A binder for this site on the arsenical resistance operon repressor of Bacillota must deal with two kinds of chemistry at once. Nonpolar side chains lie among three aspartates and a lysine, and covering the former risks stripping water from the charges, which then need new partners.

The target sequence is: MNNADLIFKALSDPIRLDILKKLYSADSVCVCELVDIFDLSQSKLSYHLKLLLSANLINKTSEGKWNFYSVNKNEISNILTYEAIKKLFL

The starting antibody Fv is: VH: EVQLVESGGGLVQPGGSLRLSCAASGFDFSLYNMNWVRQAPGKGLEWVGQIVVNYGITTTHYAESVKGRFTISRDDSKNSLYLQMNSLKTEDTAVYYCARSARYNPSIRYWGQGTTVTVSS VL: DIVMTQTPLSLSVTPGQPASISCKSSQSLLDSDGDTQLNWVLQKPGQSPQRLIYEASNRSSGVPDRFSGSGSGTDFTLKISRVEAEDVGVYYCMQGLEGFTFGQGTKLEIK

Predicted complex (target, then binder):
Amino acid sequence: MNNADLIFKALSDPIRLDILKKLYSADSVCVCELVDIFDLSQSKLSYHLKLLLSANLINKTSEGKWNFYSVNKNEISNILTYEAIKKLFL
Amino acid sequence: EVQLVESGGGLVQPGGSLRLSCAASGFDFSLYNMNWVRQAPGKGLEWVGQIVVNYGITTTHYAESVKGRFTISRDDSKNSLYLQMNSLKTEDTAVYYCARSARYNPSIRYWGQGTTVTVSS
Amino acid sequence: DIVMTQTPLSLSVTPGQPASISCKSSQSLLDSDGDTQLNWVLQKPGQSPQRLIYEASNRSSGVPDRFSGSGSGTDFTLKISRVEAEDVGVYYCMQGLEGFTFGQGTKLEIK
């Protein structure tokens, strides 16, 4: 129940849907590339990534001083039909 | 790479009409708000107007100096932006730039090379 | 309509020295999300304009860190910590709150 409201909040924003779409097609993406692609300030991007992380829709890994993000495809498949995933992220 | 290429500029008499085109490539054109910005000879930049995309519905906004005379449109199947200019005046003489907004803030991220419109007798 | 006023309109700078350009808006540029919709644009000689700064202080990708933007409300500043020859051109502030409106431009030259 509580996890459902985090998931709906995370998915109810076009910026976060676009971030998921970018991450869905890539193995992992560094935060520096996301800043450049989405043309967001680092603080605004961090806000959106925090909401996606809290909903368990993305994973974060660190390599040295760089943070990398990837989509949690198994979790998204538990929430959305394949046809929805195809329309939104593929 | 993002490319914006304007065309359709030329010489026209006051009271005449002209249609500018902008061919876009290197990005998903359907997702972005698009602008026209002009620059009169030896003068500064002046925003002409914008076409905004919201859930497949488009709305347009214009500077007061062109409202009622200019019409912005787009054709997403052709990756093209248009500016229909009617009732042209000598003060409309300028280089006209096609310009793509940033995705998530009200700024202009990419600019074309411009096309020149000259309105004179 | 929001009026954007730049000072100075012309600036001549010795290479390696700092430069500062002021921009004032006729009303606050703070939007309902708490973001300041003030941009800086550079037009180099013979080139199309390019965005330098958005939301008052965020550098565009590829803009050197010697460029910085600051300010809030109605008063804004663009600073170049050490002017280089490639920085020549006309600098415009632009509000993004209600349509777009450019300032008059500031021509920066090397002396």

Residues are numbered sequentially along each chain, not by an antibody scheme. Binder residues carry the label VH or VL, and unlabelled residues belong to the target. All structures and binding outcomes here are computer predictions, not measurements.

In the starting model, CDR-H3 lays VH Tyr104 against Ile15, Phe38 and Leu40. Salt bridges join VH Arg103 to Asp18, VH Arg109 and VL Arg51 to Asp39, and VL Asp35 and VL Glu55 to Lys44. Each trial modifies the parent, meaning the best design so far.

Trial 1 makes VL S61Y in CDR-L2, where the serine hydrogen-bonds to Asp36. The variant scores level with the parent and is set aside. The tyrosine cannot be placed reliably, but the result suggests that the serine's bond is dispensable.

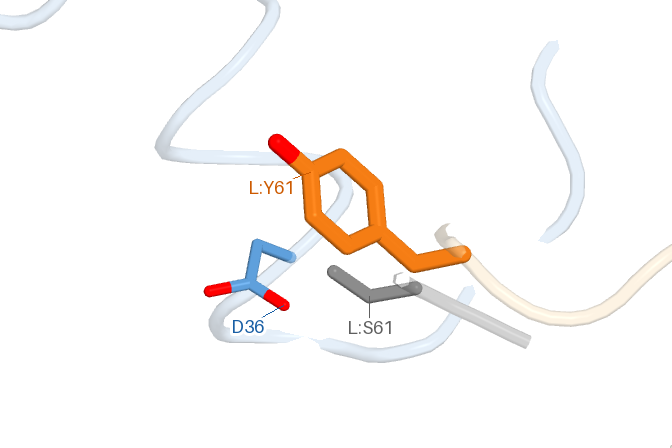
VL S61Y is shown near Asp36, with the old side chain in gray, the new one in orange and the target in blue. These views use one predicted model apiece and draw its polar contacts as dashes; only those that persist from model to model count as bonds in the text.

Trial 2 pairs VH A102V with VH R109Y in CDR-H3. The alanine grazes Asp39, and the arginine forms a salt bridge with it. Predicted binding is about unchanged, so the parent stays. Both new side chains make only glancing contact. Backbone bonds to Pro14 and Ile37 appear elsewhere, perhaps offsetting the lost bridge and lost contacts with Leu40 and Asp36.

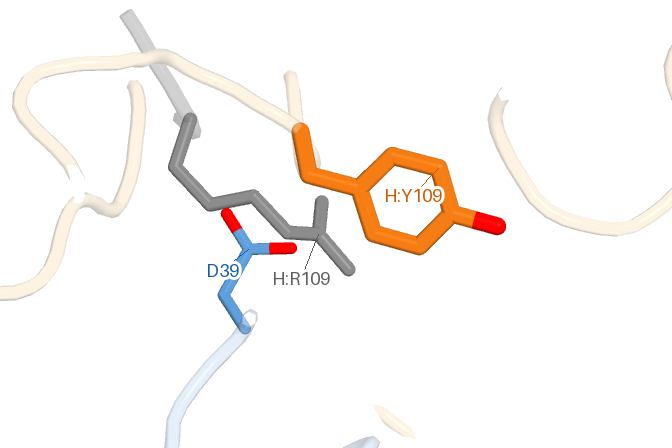
VH R109Y is shown beside Asp39.

Trial 3 combines VH R103D, Y104W and R109P. The arginines pair with Asp18 and Asp39, while the tyrosine covers the nonpolar patch and hydrogen-bonds to Asp18. Together the substitutions are expected to hurt, and no dependable structure emerges. A carboxylate near Asp18 could be repelled, and proline could distort the loop, but their effects cannot be separated from that of the tryptophan.

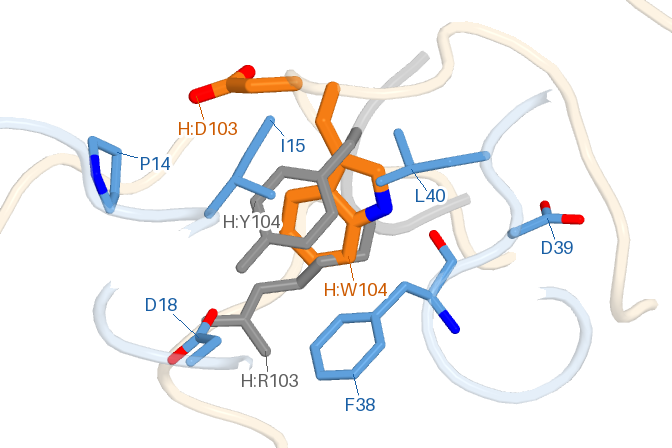
VH Y104W and R103D are overlaid on the parent's pose, with Ile15, Asp18, Phe38 and Leu40 among the residues drawn.

Trial 4 makes VH R103H and VL E55Q, replacing partners of Asp18 and Lys44 respectively. This variant scores below the parent. Its geometry is uncertain, though exchanging two complementary charges for largely neutral groups plausibly weakens the attraction.

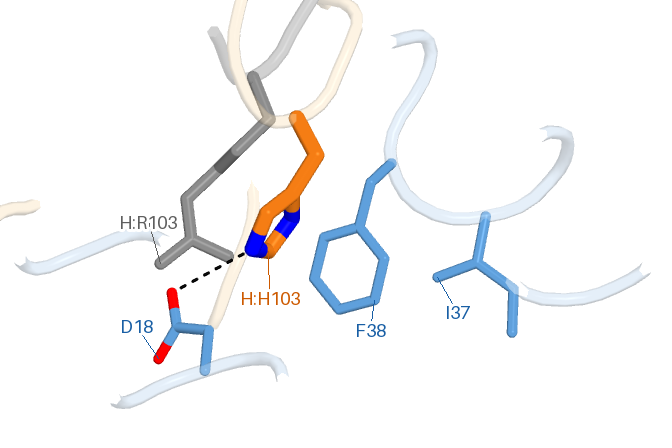
VH R103H is shown with Asp18, Ile37 and Phe38.

Trial 5 makes VH N105H in CDR-H3, where the asparagine hydrogen-bonds to the backbone of Asp39. The substitution is expected to help and is carried forward. Histidine keeps the same bond, so the contacts do not explain the gain, although its ring may fit the space better.

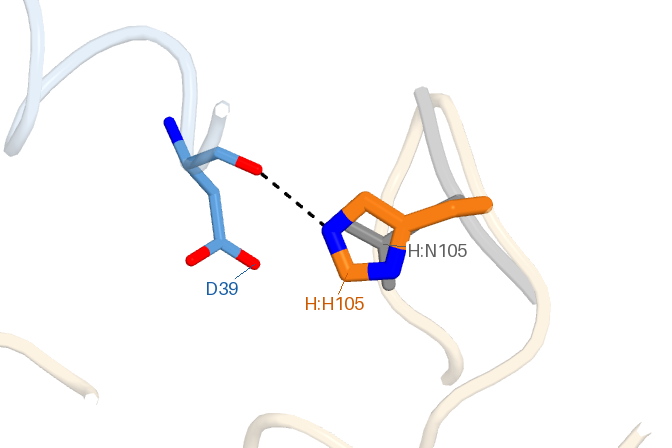
VH N105H is shown next to Asp39.

Trial 6 tests VH R109H alone, removing the arginine's salt bridge with Asp39. It scores about the same as the parent and is not kept. The new histidine rests against Asp39 and hydrogen-bonds to it, and VH His105 gains a bond there too. Hydrogen bonding can apparently compensate for this ion pair.

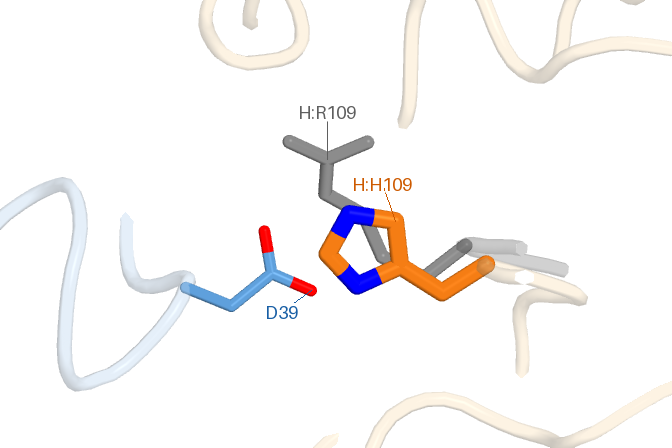
VH R109H is shown with Asp39.

Trial 7 combines VH Y104L, VH R109Y and VL N58D. It replaces the ring on the nonpolar patch, the arginine paired with Asp39, and a CDR-L2 asparagine that brushes Ser41. The variant scores far below the parent and has no trustworthy pose. Since VH R109Y is tolerated in trial 2, suspicion falls on the lost ring or on the extra negative charge near an acidic site.

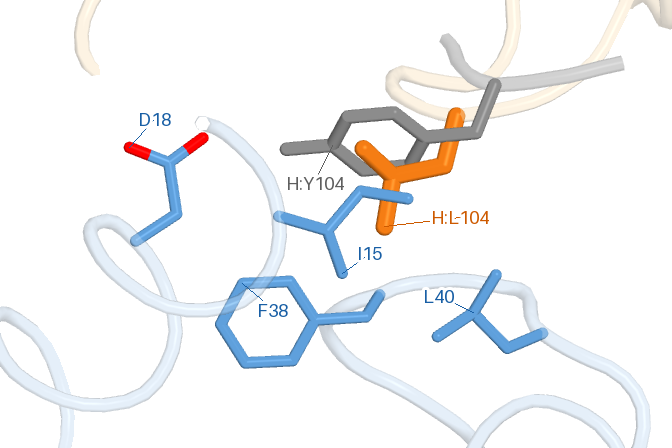
VH Y104L is shown among Ile15, Asp18, Phe38 and Leu40.

Trial 8 makes VL N58P, changing only the asparagine that brushes Ser41. The predicted effect is neutral, and the asparagine stays. Proline lies more fully against Ser41, but packing on a small polar residue seems to add little.

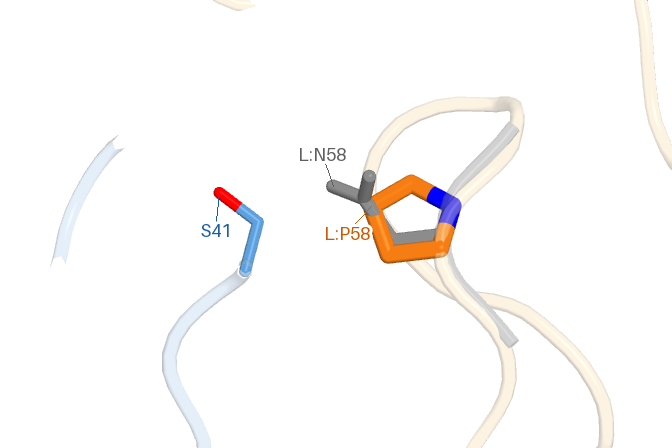
VL N58P is shown beside Ser41.

Trial 9 joins VH H105T to VL G99L. The histidine bonds to the Asp39 backbone, whereas the CDR-L3 glycine has no lasting target contact. The pair is expected to hurt, and its contacts are unresolved. Threonine may be too short to make the bond available to asparagine and histidine, or leucine may disturb CDR-L3.

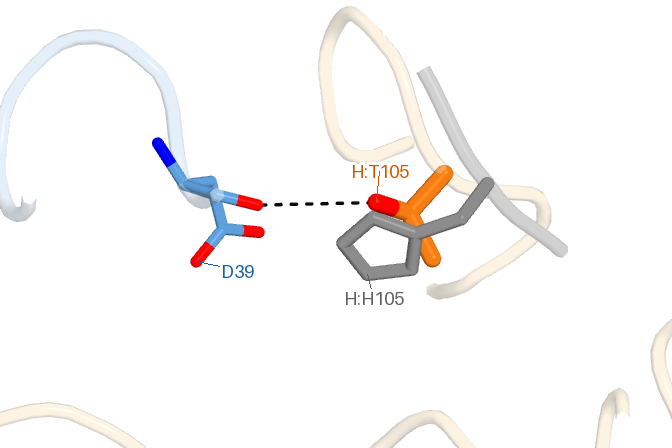
VH H105T is shown near Asp39.

Trial 10 makes VH A102S and VH R103K. The alanine only grazes Asp39, and in this parent the arginine no longer holds a steady contact. The variant scores above the parent and replaces it. Serine hydrogen-bonds to Asp39, lysine restores the salt bridge with Asp18, and VH Arg109 also engages the side chain and backbone of Asp36. Better pairing of all three aspartates is the likely reason, though neither substitution can be credited alone.

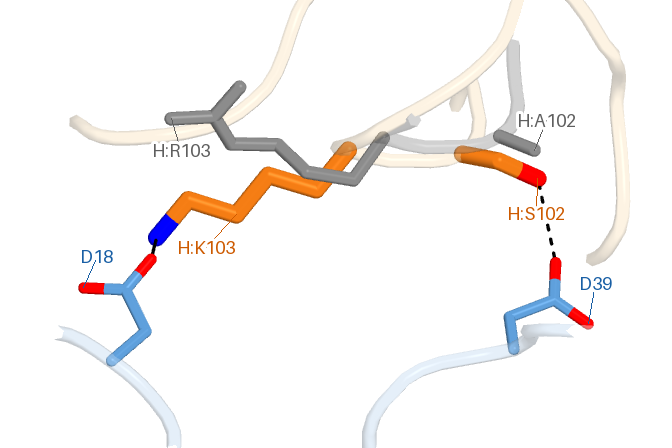
VH R103K and A102S are shown with Asp18 and Asp39.

Trial 11 makes VH R109K, replacing an arginine that now bridges Asp36 and Asp39. The variant scores on a par with the parent, which is retained. Lysine keeps only the salt bridge with Asp36, again suggesting that the ion pair with Asp39 is not essential.

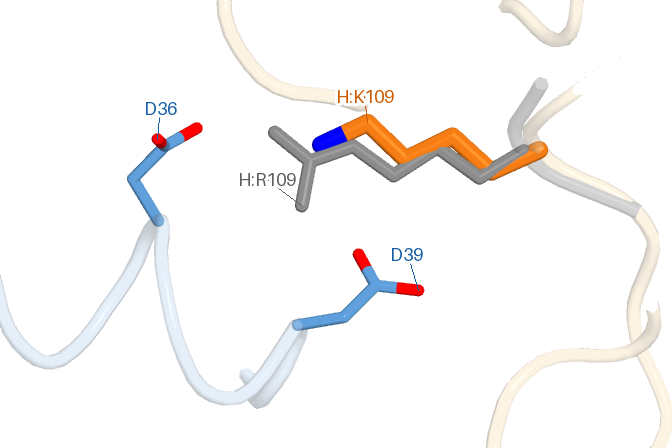
VH R109K is shown alongside Asp36 and Asp39.

Trial 12 combines VH Y104G with VL Y54D. The first tyrosine covers the nonpolar patch and bonds to Asp18. The second, a framework residue, bonds to the backbone of Leu40 and Ser41. These substitutions are expected to hurt greatly. The binder shifts, VH Gly104 makes just a main-chain bond with Phe38, and VL Asp54 sits close to Asp39. Lost packing and repulsion between the carboxylates probably outweigh the new contacts, such as VH Tyr55 against Leu17 and Leu88.

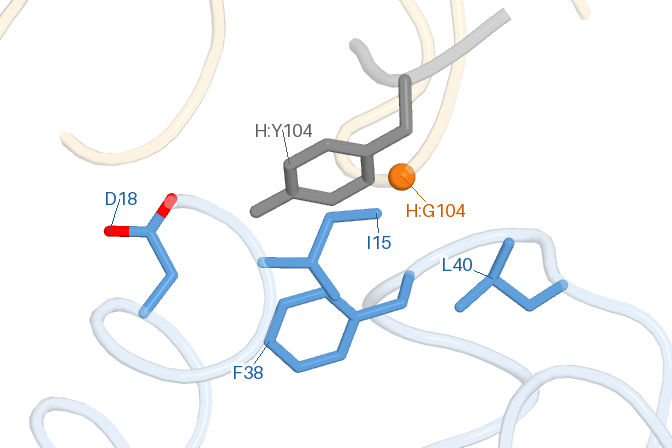
VH Y104G is shown with Ile15, Asp18, Phe38 and Leu40.

Trial 13 makes VH T58I in CDR-H2 and VL D33K in CDR-L1, at positions that do not consistently touch the target. Scoring above the parent, the variant takes its place. Neither new residue makes a steady contact, so direct interactions offer no explanation. One possibility is that a more positive binder suits this acidic site at a distance.

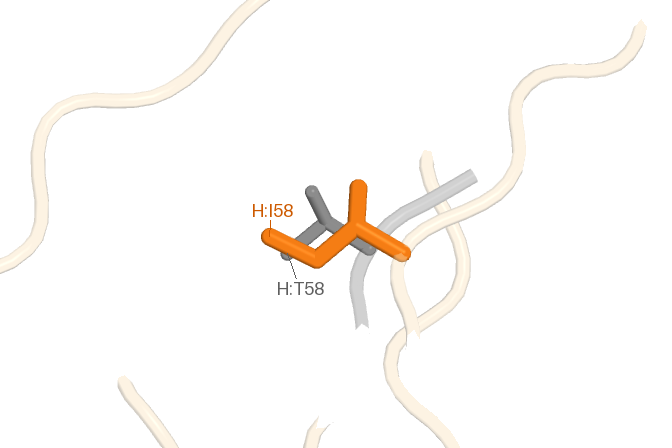
VH T58I is shown with no target residue near enough to draw.

Trial 14 makes VH Y104L and VL Y54K, replacing the tyrosines on the nonpolar patch and on the backbone of Leu40 and Ser41. The result scores far below the parent and cannot be positioned with confidence. Variants with either charge at VL 54 now fare poorly, which points to the loss of one or both tyrosines more than to repulsion alone.

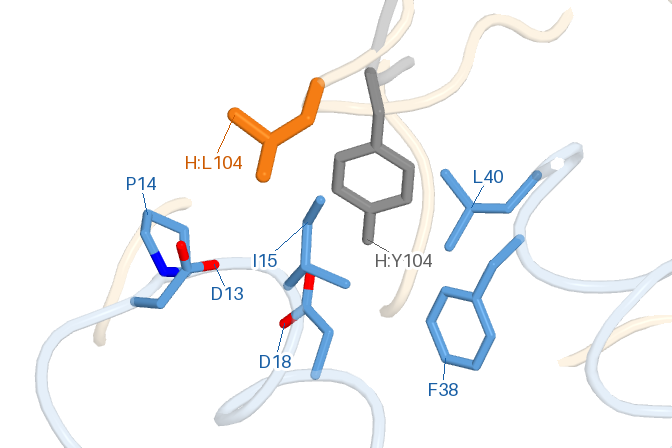
VH Y104L is shown with nearby residues including Pro14, Ile15, Asp18 and Phe38.

Trial 15 pairs VH S102G with VH Y104I, removing the hydroxyl bonded to Asp39 and the ring that meets Asp18 and the nonpolar patch. The change is expected to hurt severely, and no reliable contacts can be assigned. Isoleucine offers neither a flat face nor a side-chain hydrogen-bond donor, so hydrophobicity alone may be insufficient. Glycine may also loosen the loop.

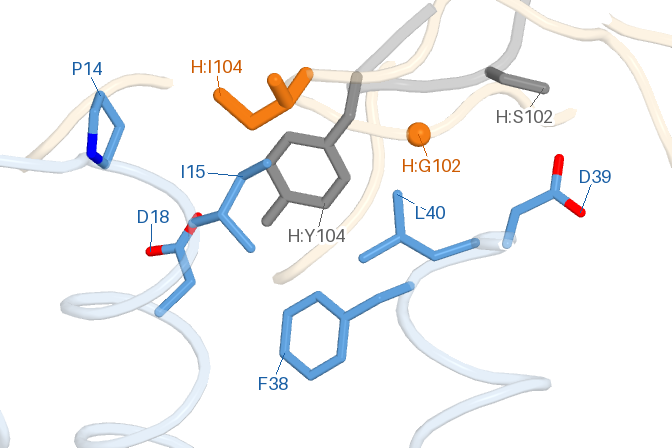
VH Y104I and S102G are shown with surroundings that include Ile15, Asp18, Phe38 and Asp39.

Trial 16 combines VH M34L, S101E and Y104W. The CDR-H1 methionine and CDR-H3 serine lack persistent target contacts, while the tyrosine packs against Ile15, Asp18, Phe38 and Leu40 and bonds to Asp18. The variant scores above the parent and is adopted. Tryptophan lies against Pro14, Ile15 and Asp18 and preserves the hydrogen bond, and VH His105 gains packing with Asp39. The other two new residues make no steady contact, but could contribute by shaping the loops. Indole appears to suit this position, so the loss in trial 3 more likely reflects the substitutions accompanying it there.

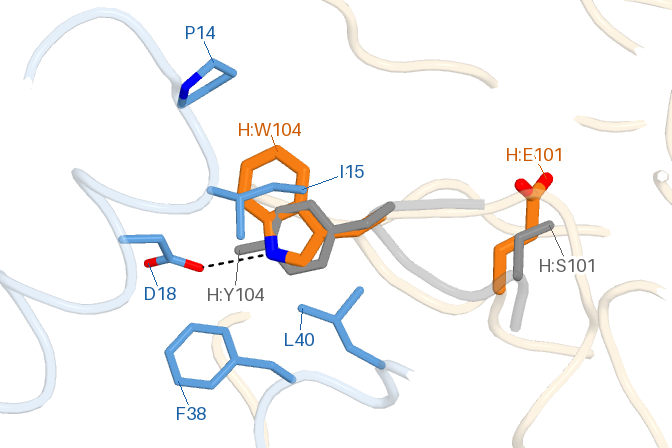
VH Y104W and S101E are shown with Pro14, Ile15, Asp18, Phe38 and Leu40.

The best design thus carries VH M34L, T58I, S101E, A102S, R103K, Y104W and N105H, together with VL D33K. It scores far above the starting Fv, and its interface is predicted with moderate confidence.

Its sequence is: VH: EVQLVESGGGLVQPGGSLRLSCAASGFDFSLYNLNWVRQAPGKGLEWVGQIVVNYGIITTHYAESVKGRFTISRDDSKNSLYLQMNSLKTEDTAVYYCARESKWHPSIRYWGQGTTVTVSS VL: DIVMTQTPLSLSVTPGQPASISCKSSQSLLDSKGDTQLNWVLQKPGQSPQRLIYEASNRSSGVPDRFSGSGSGTDFTLKISRVEAEDVGVYYCMQGLEGFTFGQGTKLEIK

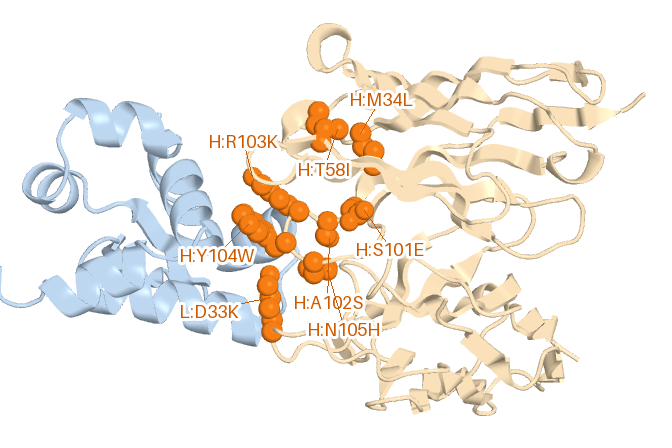
The final complex is shown with the target in pale blue, the binder in pale orange and the side chains that differ from the start as orange spheres.

For this target, the predictions favor an aromatic hydrogen-bond donor at VH 104, tyrosine or tryptophan, that covers Ile15 while bonding to Asp18. Around it they favor partners for the aspartates: a small hydroxyl at VH 102 and histidine at VH 105 for Asp39, and a cation at VH 103 for Asp18. VH 109 is more permissive, accepting arginine, lysine or histidine. The favored design also keeps VL Tyr54 on the backbone of Leu40 and Ser41, VL Arg51 on Asp39, and VL Asp35 and VL Glu55 on Lys44, although none of these is tested alone. Judging from combined substitutions, the changes to avoid are glycine or aliphatic side chains at VH 104, charge at VL 54, carboxylates facing the target's aspartates, and neutralizing the partners of Asp18 and Lys44 together.